Side-chain changes in a minibinder for a Toxocara canis protein

The target is the aspartyl protease inhibitor from Toxocara canis.

Target sequence: MHLKKHEGFLKPGLQDGNKLYLGDILIRNLTKNDELLKKAYDEQVSEYNEKLKGVNELVRKGEKAVNVPQPPLIPKYCRDYDTTEFLFDGCVVLNSKVYVNGTEKRHLSPEEVDQMRKFINDTIDFLDYQNRIYQKGSGLEAALAIAAVQQPERPKISC

Starting binder: MEILRMRIFRYDGERYIAVFYRSPDGKYYATVYSNGKSVTFPVPSDDPEDMEAAFERALRELRRL

Folding the sequences together gives this model.
Amino acid sequence: MHLKKHEGFLKPGLQDGNKLYLGDILIRNLTKNDELLKKAYDEQVSEYNEKLKGVNELVRKGEKAVNVPQPPLIPKYCRDYDTTEFLFDGCVVLNSKVYVNGTEKRHLSPEEVDQMRKFINDTIDFLDYQNRIYQKGSGLEAALAIAAVQQPERPKISC
Amino acid sequence: MEILRMRIFRYDGERYIAVFYRSPDGKYYATVYSNGKSVTFPVPSDDPEDMEAAFERALRELRRL
Repeated sequence: MHLKKHEGFLKPGLQDGNKLYLGDILIRNLTKNDELLKKAYDEQVSEYNEKLKGVNELVRKGEKAVNVPQPPLIPKYCRDYDTTEFLFDGCVVLNSKVYVNGTEKRHLSPEEVDQMRKFINDTIDFLDYQNRIYQKGSGLEAALAIAAVQQPERPKISC
Repeated sequence: MEILRMRIFRYDGERYIAVFYRSPDGKYYATVYSNGKSVTFPVPSDDPEDMEAAFERALRELRRL
């Protein structure tokens, strides 16, 4: 089985036109107020990206990153959605719902929601540990230390 | 740590988990792992094209281990 190319990582409210998507899933049309919020957000993202260009230039030159900007807050109309996208083989889990071929099939059960939360927390713990190891150095010793810990297990989600 | 996107997928008969995230230093990274192996590297931005290129690179690097 070959890796299927999926179209991009999607941010909430970052779709063409006047429609709100979470991933490839259409949620609703933007209202006129939503469009004003989107314009303001897009301007803030543009400013953020300009500041990041400066930071990325320092990193490309082998220098320490300084004055790293904070990303702007997502628009208000997106904040009630969990935008983390979980692409399984056979379905997509987004905002506690299971989608197959862009169609909502069901909500996650409370047990499945708990498993997703555990998976996310375990992943954060793993990434934090990895980050602490890399702050101390790199190479074989770091790789062995990271390999010695349990990797986060996928949640048991029925597609 | 801020997780932006996760993919659980199969490639060449093997399951992988790929995580896009923003670390406390404000930089973006991708980590791809399977069967006790992992690879991590910086990603220039949270732009989808940069994240997709990072997936392809990470998978290639992981399989070399």

All structures and binding effects described here are predicted by computation, and none is a laboratory measurement.

The first step changes T to V at position 31, and the binder is predicted to bind much more weakly. T31, in the third strand, rests against the target's L127 and hydrogen bonds to its Q130. Valine has nearly the same shape but no hydroxyl, and the variant finds no reliable placement on the target. That suggests the polar group matters here, so the starting design remains the current lead.

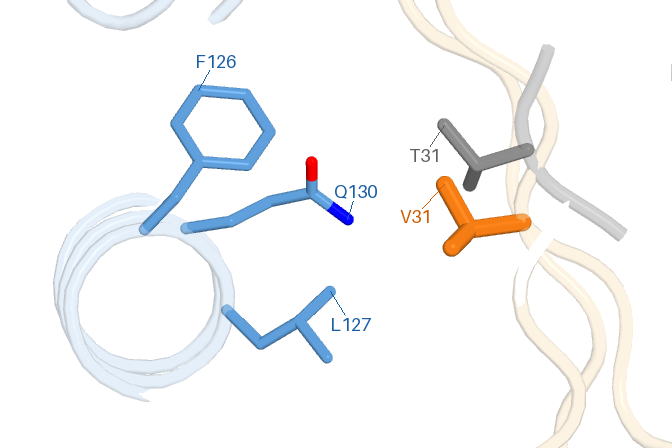
T to V at position 31 near target F126, L127 and Q130, with the old side chain gray, the new one orange and target residues blue. In every panel, a dashed line is a polar contact in that particular model; some don't hold up in repeat predictions, and the text doesn't count them.

With F to Y at position 20, predicted binding is weaker. This second-strand residue goes from grazing the target's F9 to lying against its L10. Meanwhile, binder T31 and Y33 lose their hydrogen bonds to target Q130 and P152, and binder M1 leaves target N131. Those losses probably outweigh the new packing.

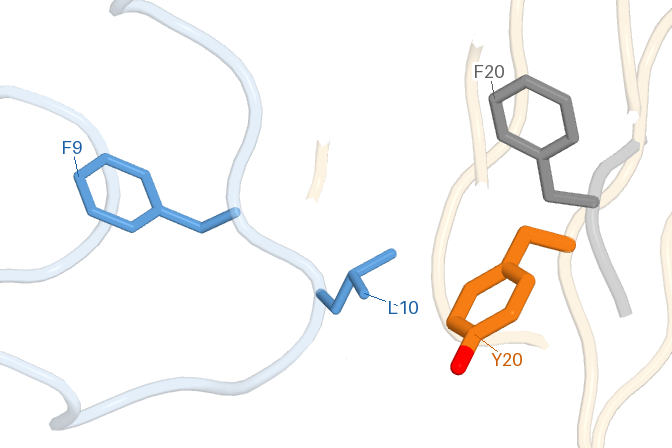
F to Y at position 20, with target F9 and L10.

Changing R to V at position 10 leaves predicted binding about the same. Either side chain only brushes the target's D89 from the first strand, so the arginine's charge seems to contribute little. Binder P48 and M51 also come off target F9 at no evident cost. The lead stays.

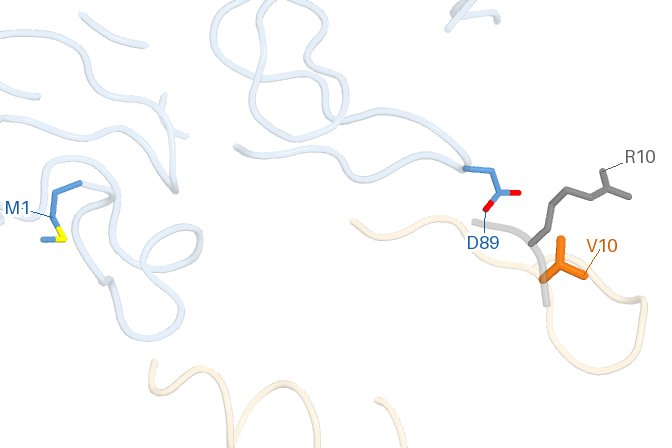
R to V at position 10, with target M1 and D89.

The next step, D to R at position 25, is predicted to weaken binding. Neither residue makes lasting contact with the target from this loop. Binder I8 gains a backbone hydrogen bond with target D89, while T31 again loses its bond to target Q130. That loss may matter, though the contacts do not show how the charge reversal causes it.

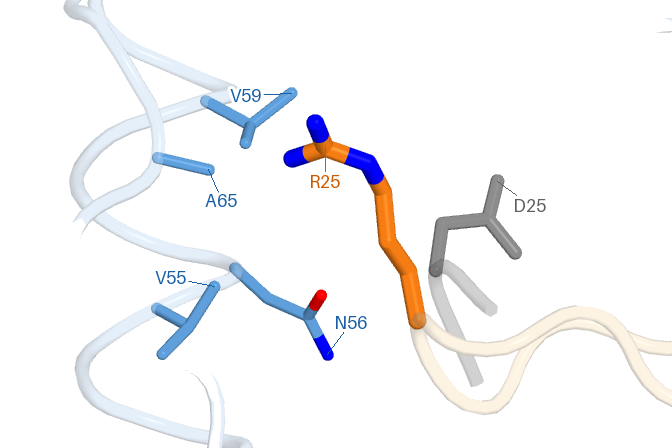
D to R at position 25, with the old binder laid onto the new pose, near target V55, N56, V59 and A65.

Combining Y to L at position 11, G to K at position 26 and Y to I at position 28 gives a binder expected to bind far more weakly. No dependable pose emerges, yet none of the original residues steadily touches the target. All sit in strands, so a disturbed binder sheet is possible, but no single change can be blamed.

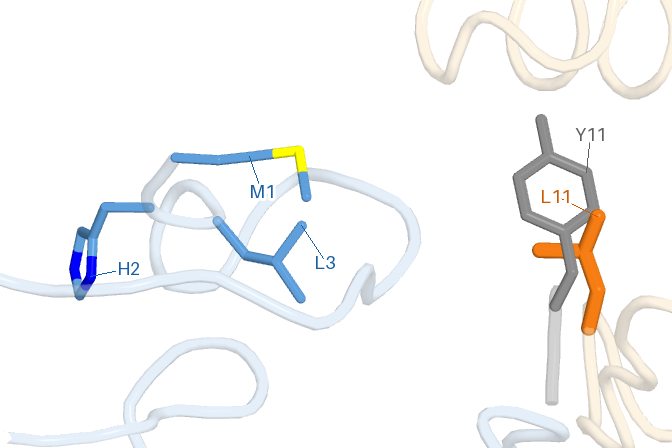
Y to L at position 11, with target M1, H2 and L3.

Another step pairs Y to L at position 11 with R to L at position 22 and P to L at position 44, and the variant is predicted to bind more weakly. The old residues have no stable target contacts, and neither does L11. Binder L22 now skims target P71, the backbone of loop residue L44 hydrogen bonds to target Y48, and binder M1 loses target N131. These small differences do not clearly explain the decline, and the starting design still leads.

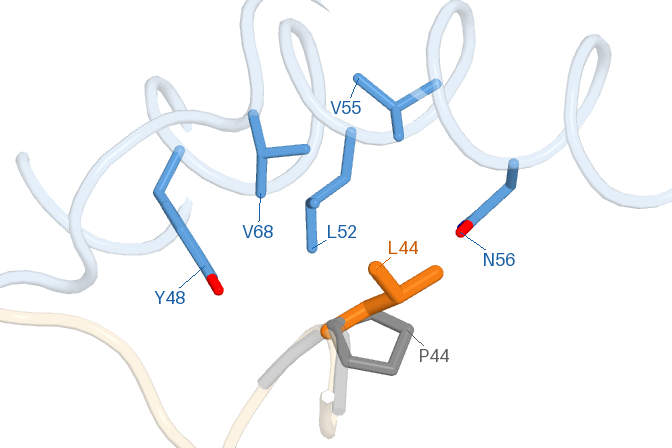
P to L at position 44, with the old binder laid onto the new pose, near target Y48, L52, V55, N56 and V68.

With I to L at position 3, R to K at position 7 and I to F at position 8, the binder is predicted to bind more tightly. All lie in the first strand, which pairs with the target strand running from E85 to F88. Binder L3 keeps its packing on target T123 and I124 and adds a backbone hydrogen bond to T84, while K7 lies on target L87 as the arginine did. Binder L4 gains a backbone bond with target E85.

F8 retains the isoleucine's backbone bond with target L87 and its contacts with F88, F119 and R154, and also reaches F86 and P155. A larger aromatic ring plausibly fills this phenylalanine-rich patch better, although its share cannot be separated from the extended strand pairing. All three changes are carried forward in what is now the current lead.

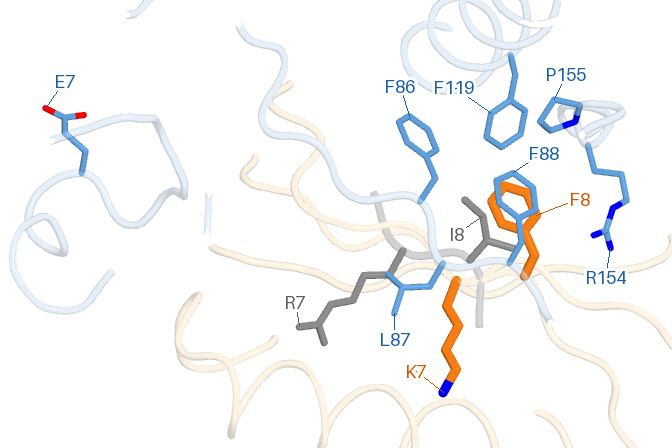
I to F at position 8 and R to K at position 7, with target E7, F86, L87, F88, F119, R154 and P155.

L to F at position 59 makes no appreciable difference to predicted binding. This helix position stays clear of the target with either side chain. Binder M1 loses target N131, evidently a dispensable contact, and the lead is unchanged.

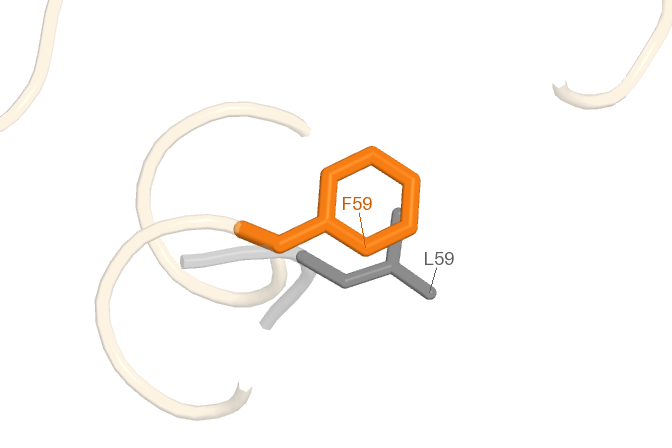
L to F at position 59, with the old binder laid onto the new pose and no target residue close enough to draw.

After L to M at position 4, the binder is expected to bind about as tightly as the current lead. This first-strand residue bonds to the target's E85 through its backbone, which methionine does equally well. Binder M1 again leaves target N131, and the change is not kept.

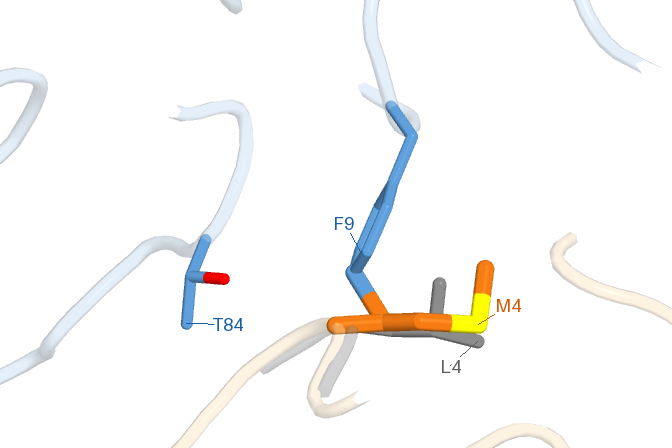
L to M at position 4, with the old binder laid onto the new pose, near target F9 and T84.

Predicted binding holds level with K to T at position 37. The hydrogen bond from this fourth-strand residue to the target's Q151 uses the binder's backbone, so it survives losing the long, charged side chain. Binder Y33 picks up packing on target F126, without enough benefit to replace the lead.

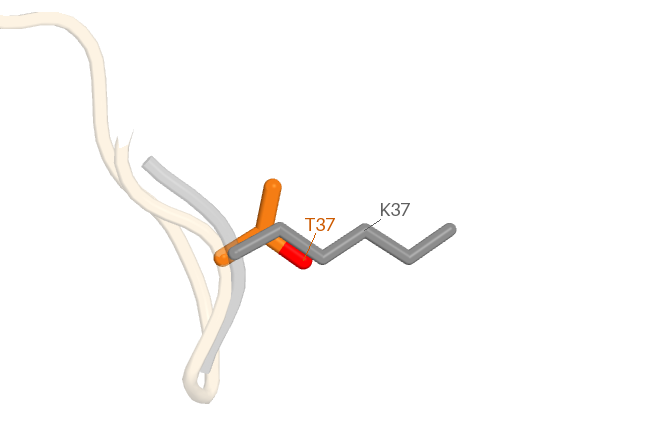
K to T at position 37, with the old binder laid onto the new pose and no target residue close enough to draw.

For R to K at position 5, predicted binding is essentially unchanged. The pose shifts, but lysine preserves this first-strand position's salt bridge with target E85 and its packing on L87, and also packs against E85. Either long, positive side chain seems to serve, and the lead keeps arginine.

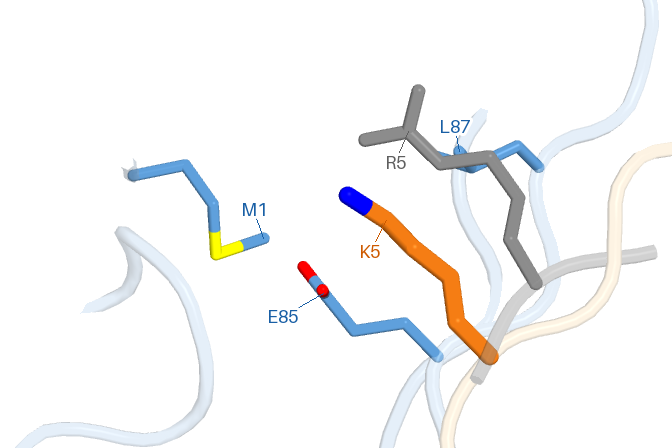
R to K at position 5, with target M1, E85 and L87.

Taken together, L to H at position 4, K to D at position 7 and Y to L at position 28 are predicted to make the binder bind more weakly. The pose moves, bringing new contacts with the target's N-terminal stretch. Binder H4 keeps its backbone bond with target E85, packs on F9 and hydrogen bonds to the F9 backbone. Binder D7 touches target M1 as well as L87, and L28 now reaches target F9.

Elsewhere, binder R5 and F20 meet target L3 and binder R22 bonds to target Y48, but Y33 loses its hydrogen bond to the target's P152 backbone. The added contacts apparently do not compensate for disturbing the established fit.

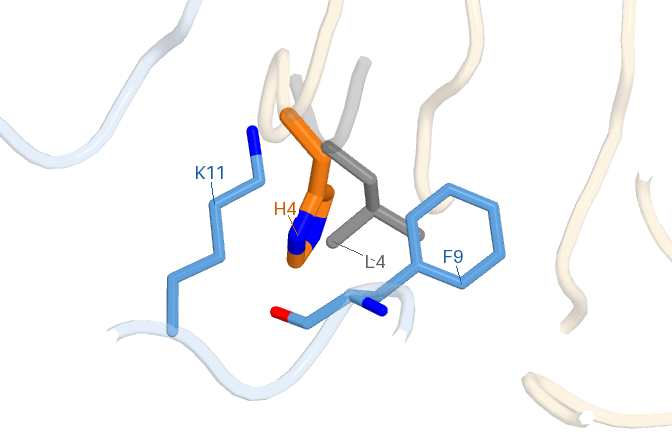
L to H at position 4, with the old binder laid onto the new pose, near target F9 and K11.

A variant with Y to R at position 21, Y to E at position 28 and D to W at position 46 is predicted to bind much more weakly. It has no trustworthy pose. In the current lead, binder Y28 makes no regular contact and loop residue D46 only grazes target F9, whereas second-strand Y21 packs on target L127 and hydrogen bonds to Q130. Losing that ring and hydroxyl is a likely cause, though it is not tested alone.

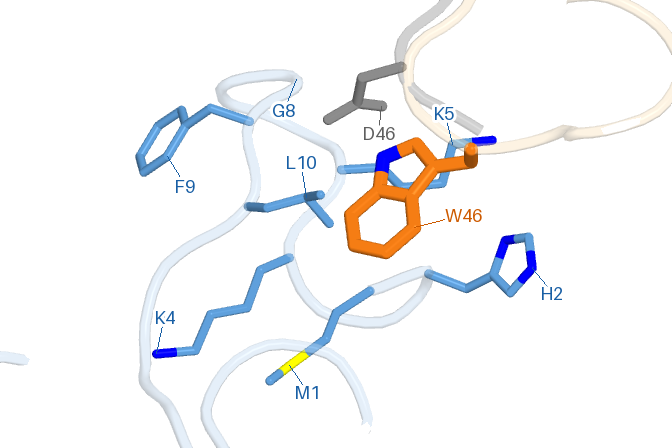
D to W at position 46, with the variant laid onto the earlier design's pose, near target M1, H2, K4, K5, G8, F9 and L10.

E to Q at position 2 has no clear effect on predicted binding. The glutamate, early in the first strand, makes only glancing contact with the target's K11, and glutamine makes no steady contact. The charge appears unimportant, and the lead stands.

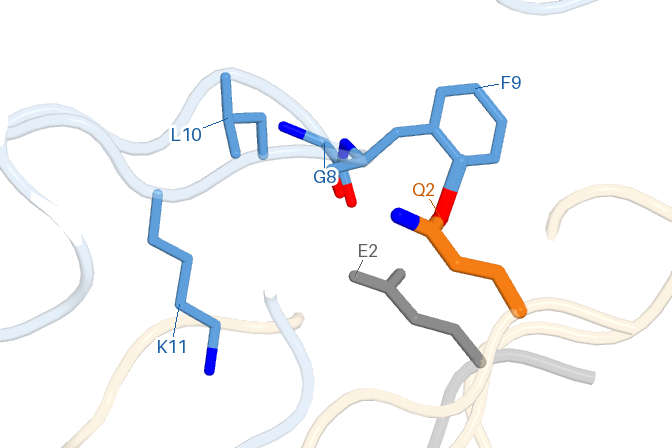
E to Q at position 2, with target G8, F9, L10 and K11.

When F to V at position 8 is combined with N to M at position 35 and G to N at position 36, the binder is expected to bind far more weakly. V8 keeps the backbone bond with target L87 and still touches F88 and R154, but no longer reaches F86, F119 or P155. In the loop, binder M35 preserves a backbone bond to target Q151, while N36 loses the one glycine made and merely brushes A147 and Q151.

Binder L4 also loses its bond with target E85, I17 leaves target R154, and M1 leaves target N131, though R5 and Y33 gain packing on target G8 and F126 respectively. An underfilled hydrophobic patch and a less accommodating loop could both contribute.

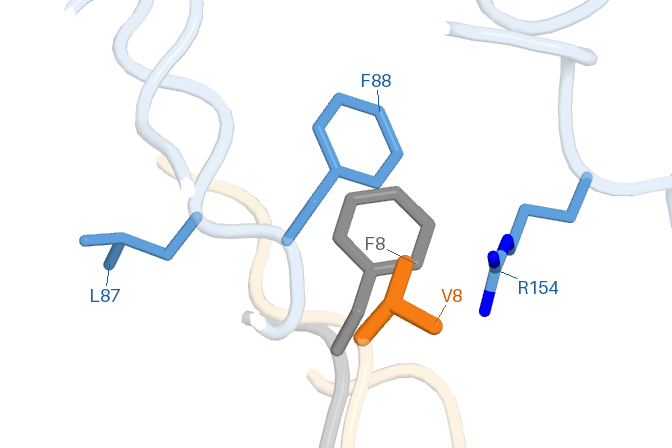
F to V at position 8, with the old binder laid onto the new pose, near target L87, F88 and R154.

The combination of L to H at position 3, R to E at position 5 and Y to L at position 28 sharply weakens predicted binding. The complex cannot be modelled with confidence. Histidine puts a polar ring where leucine packs on target T123 and I124, and glutamate puts a negative charge where arginine pairs with target E85. Either could be damaging. Position 28 has no steady contact in the lead, and leucine there allowed a pose earlier.

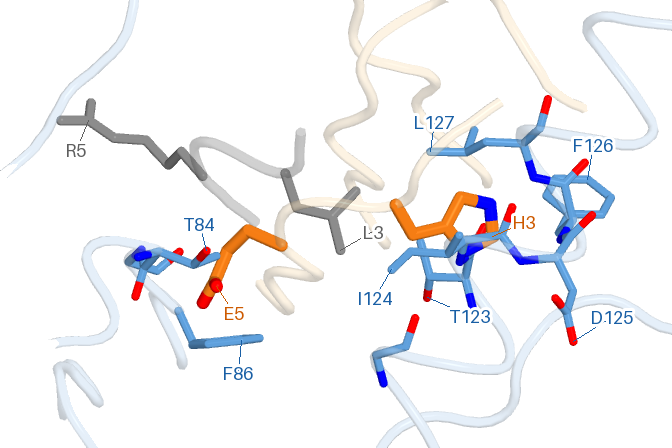
R to E at position 5 and L to H at position 3, with the variant laid onto the earlier design's pose, near target T84 to F86, I120 and T123 to L127.

With R to L at position 15, the binder is predicted to bind about as well as before. Leucine still packs on the target's R154 from the second strand and removes a close approach of like charges, while binder M6 loses target T123. Relieving the apparent repulsion brings no net gain, so arginine stays.

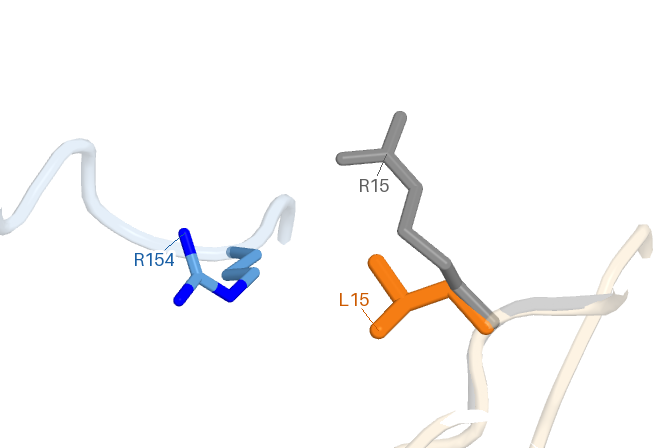
R to L at position 15, with the old binder laid onto the new pose, near target R154.

Changing M to V at position 6 gives a binder predicted to bind more tightly. Valine keeps this first-strand residue's backbone bonds with target E85 and L87 and its packing on F86 and F119, while giving up T123. No added contact at this position explains the gain, but a compact, beta-branched residue favors strand geometry and may steady the pairing. This variant becomes the current lead.

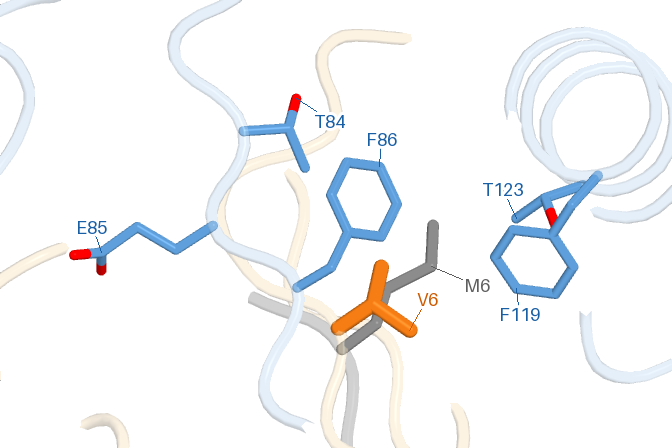
M to V at position 6, with target T84, E85, F86, F119 and T123.

The best design overall carries I to L at position 3, M to V at position 6, R to K at position 7 and I to F at position 8. It is predicted to bind much more tightly than the starting binder, with a confidently modelled interface.

Final binder: MELLRVKFFRYDGERYIAVFYRSPDGKYYATVYSNGKSVTFPVPSDDPEDMEAAFERALRELRRL

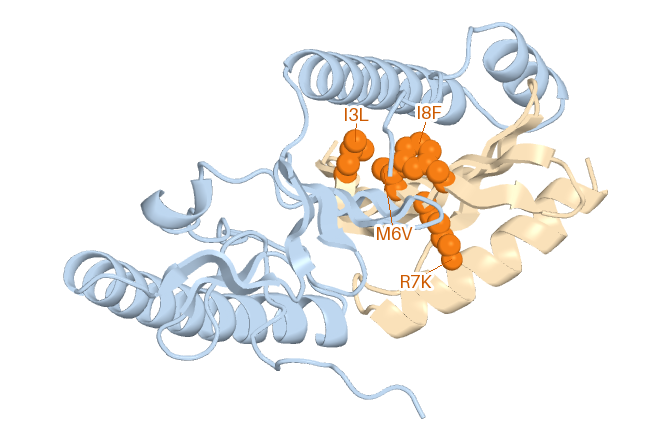
The whole final complex, with the target pale blue, the binder pale orange and side chains that differ from the start as orange spheres.

Against this target, the predictions favor a first strand that pairs with target E85 to L87 and presents well-fitted hydrophobic side chains. That means leucine at binder position 3 against target I120, T123 and I124, compact valine at 6 against F86 and F119, and an aromatic ring at 8 among F86, F88, F119, R154 and P155. Position 5 suits arginine or lysine opposite target E85.

Across the rest of the sheet, the predictions favor keeping binder I17 and V19 against target F119 and T123, and Y21 and T31, which combine packing on target L127 with hydrogen bonds to Q130. Binder T40 also bonds to Q130, while Y33 and the backbone at G36 and K37 hold the target's Q151 and P152.

The clearest thing to avoid is removing the hydroxyl at position 31. A polar residue at 3, an acid at 5, a small residue at 8 and replacement of Y21 or G36 are also suspect, though each appears only alongside other changes. New contacts with the target's N-terminal stretch bring no predicted gain in these steps, and even positions away from the interface cannot be assumed free to vary.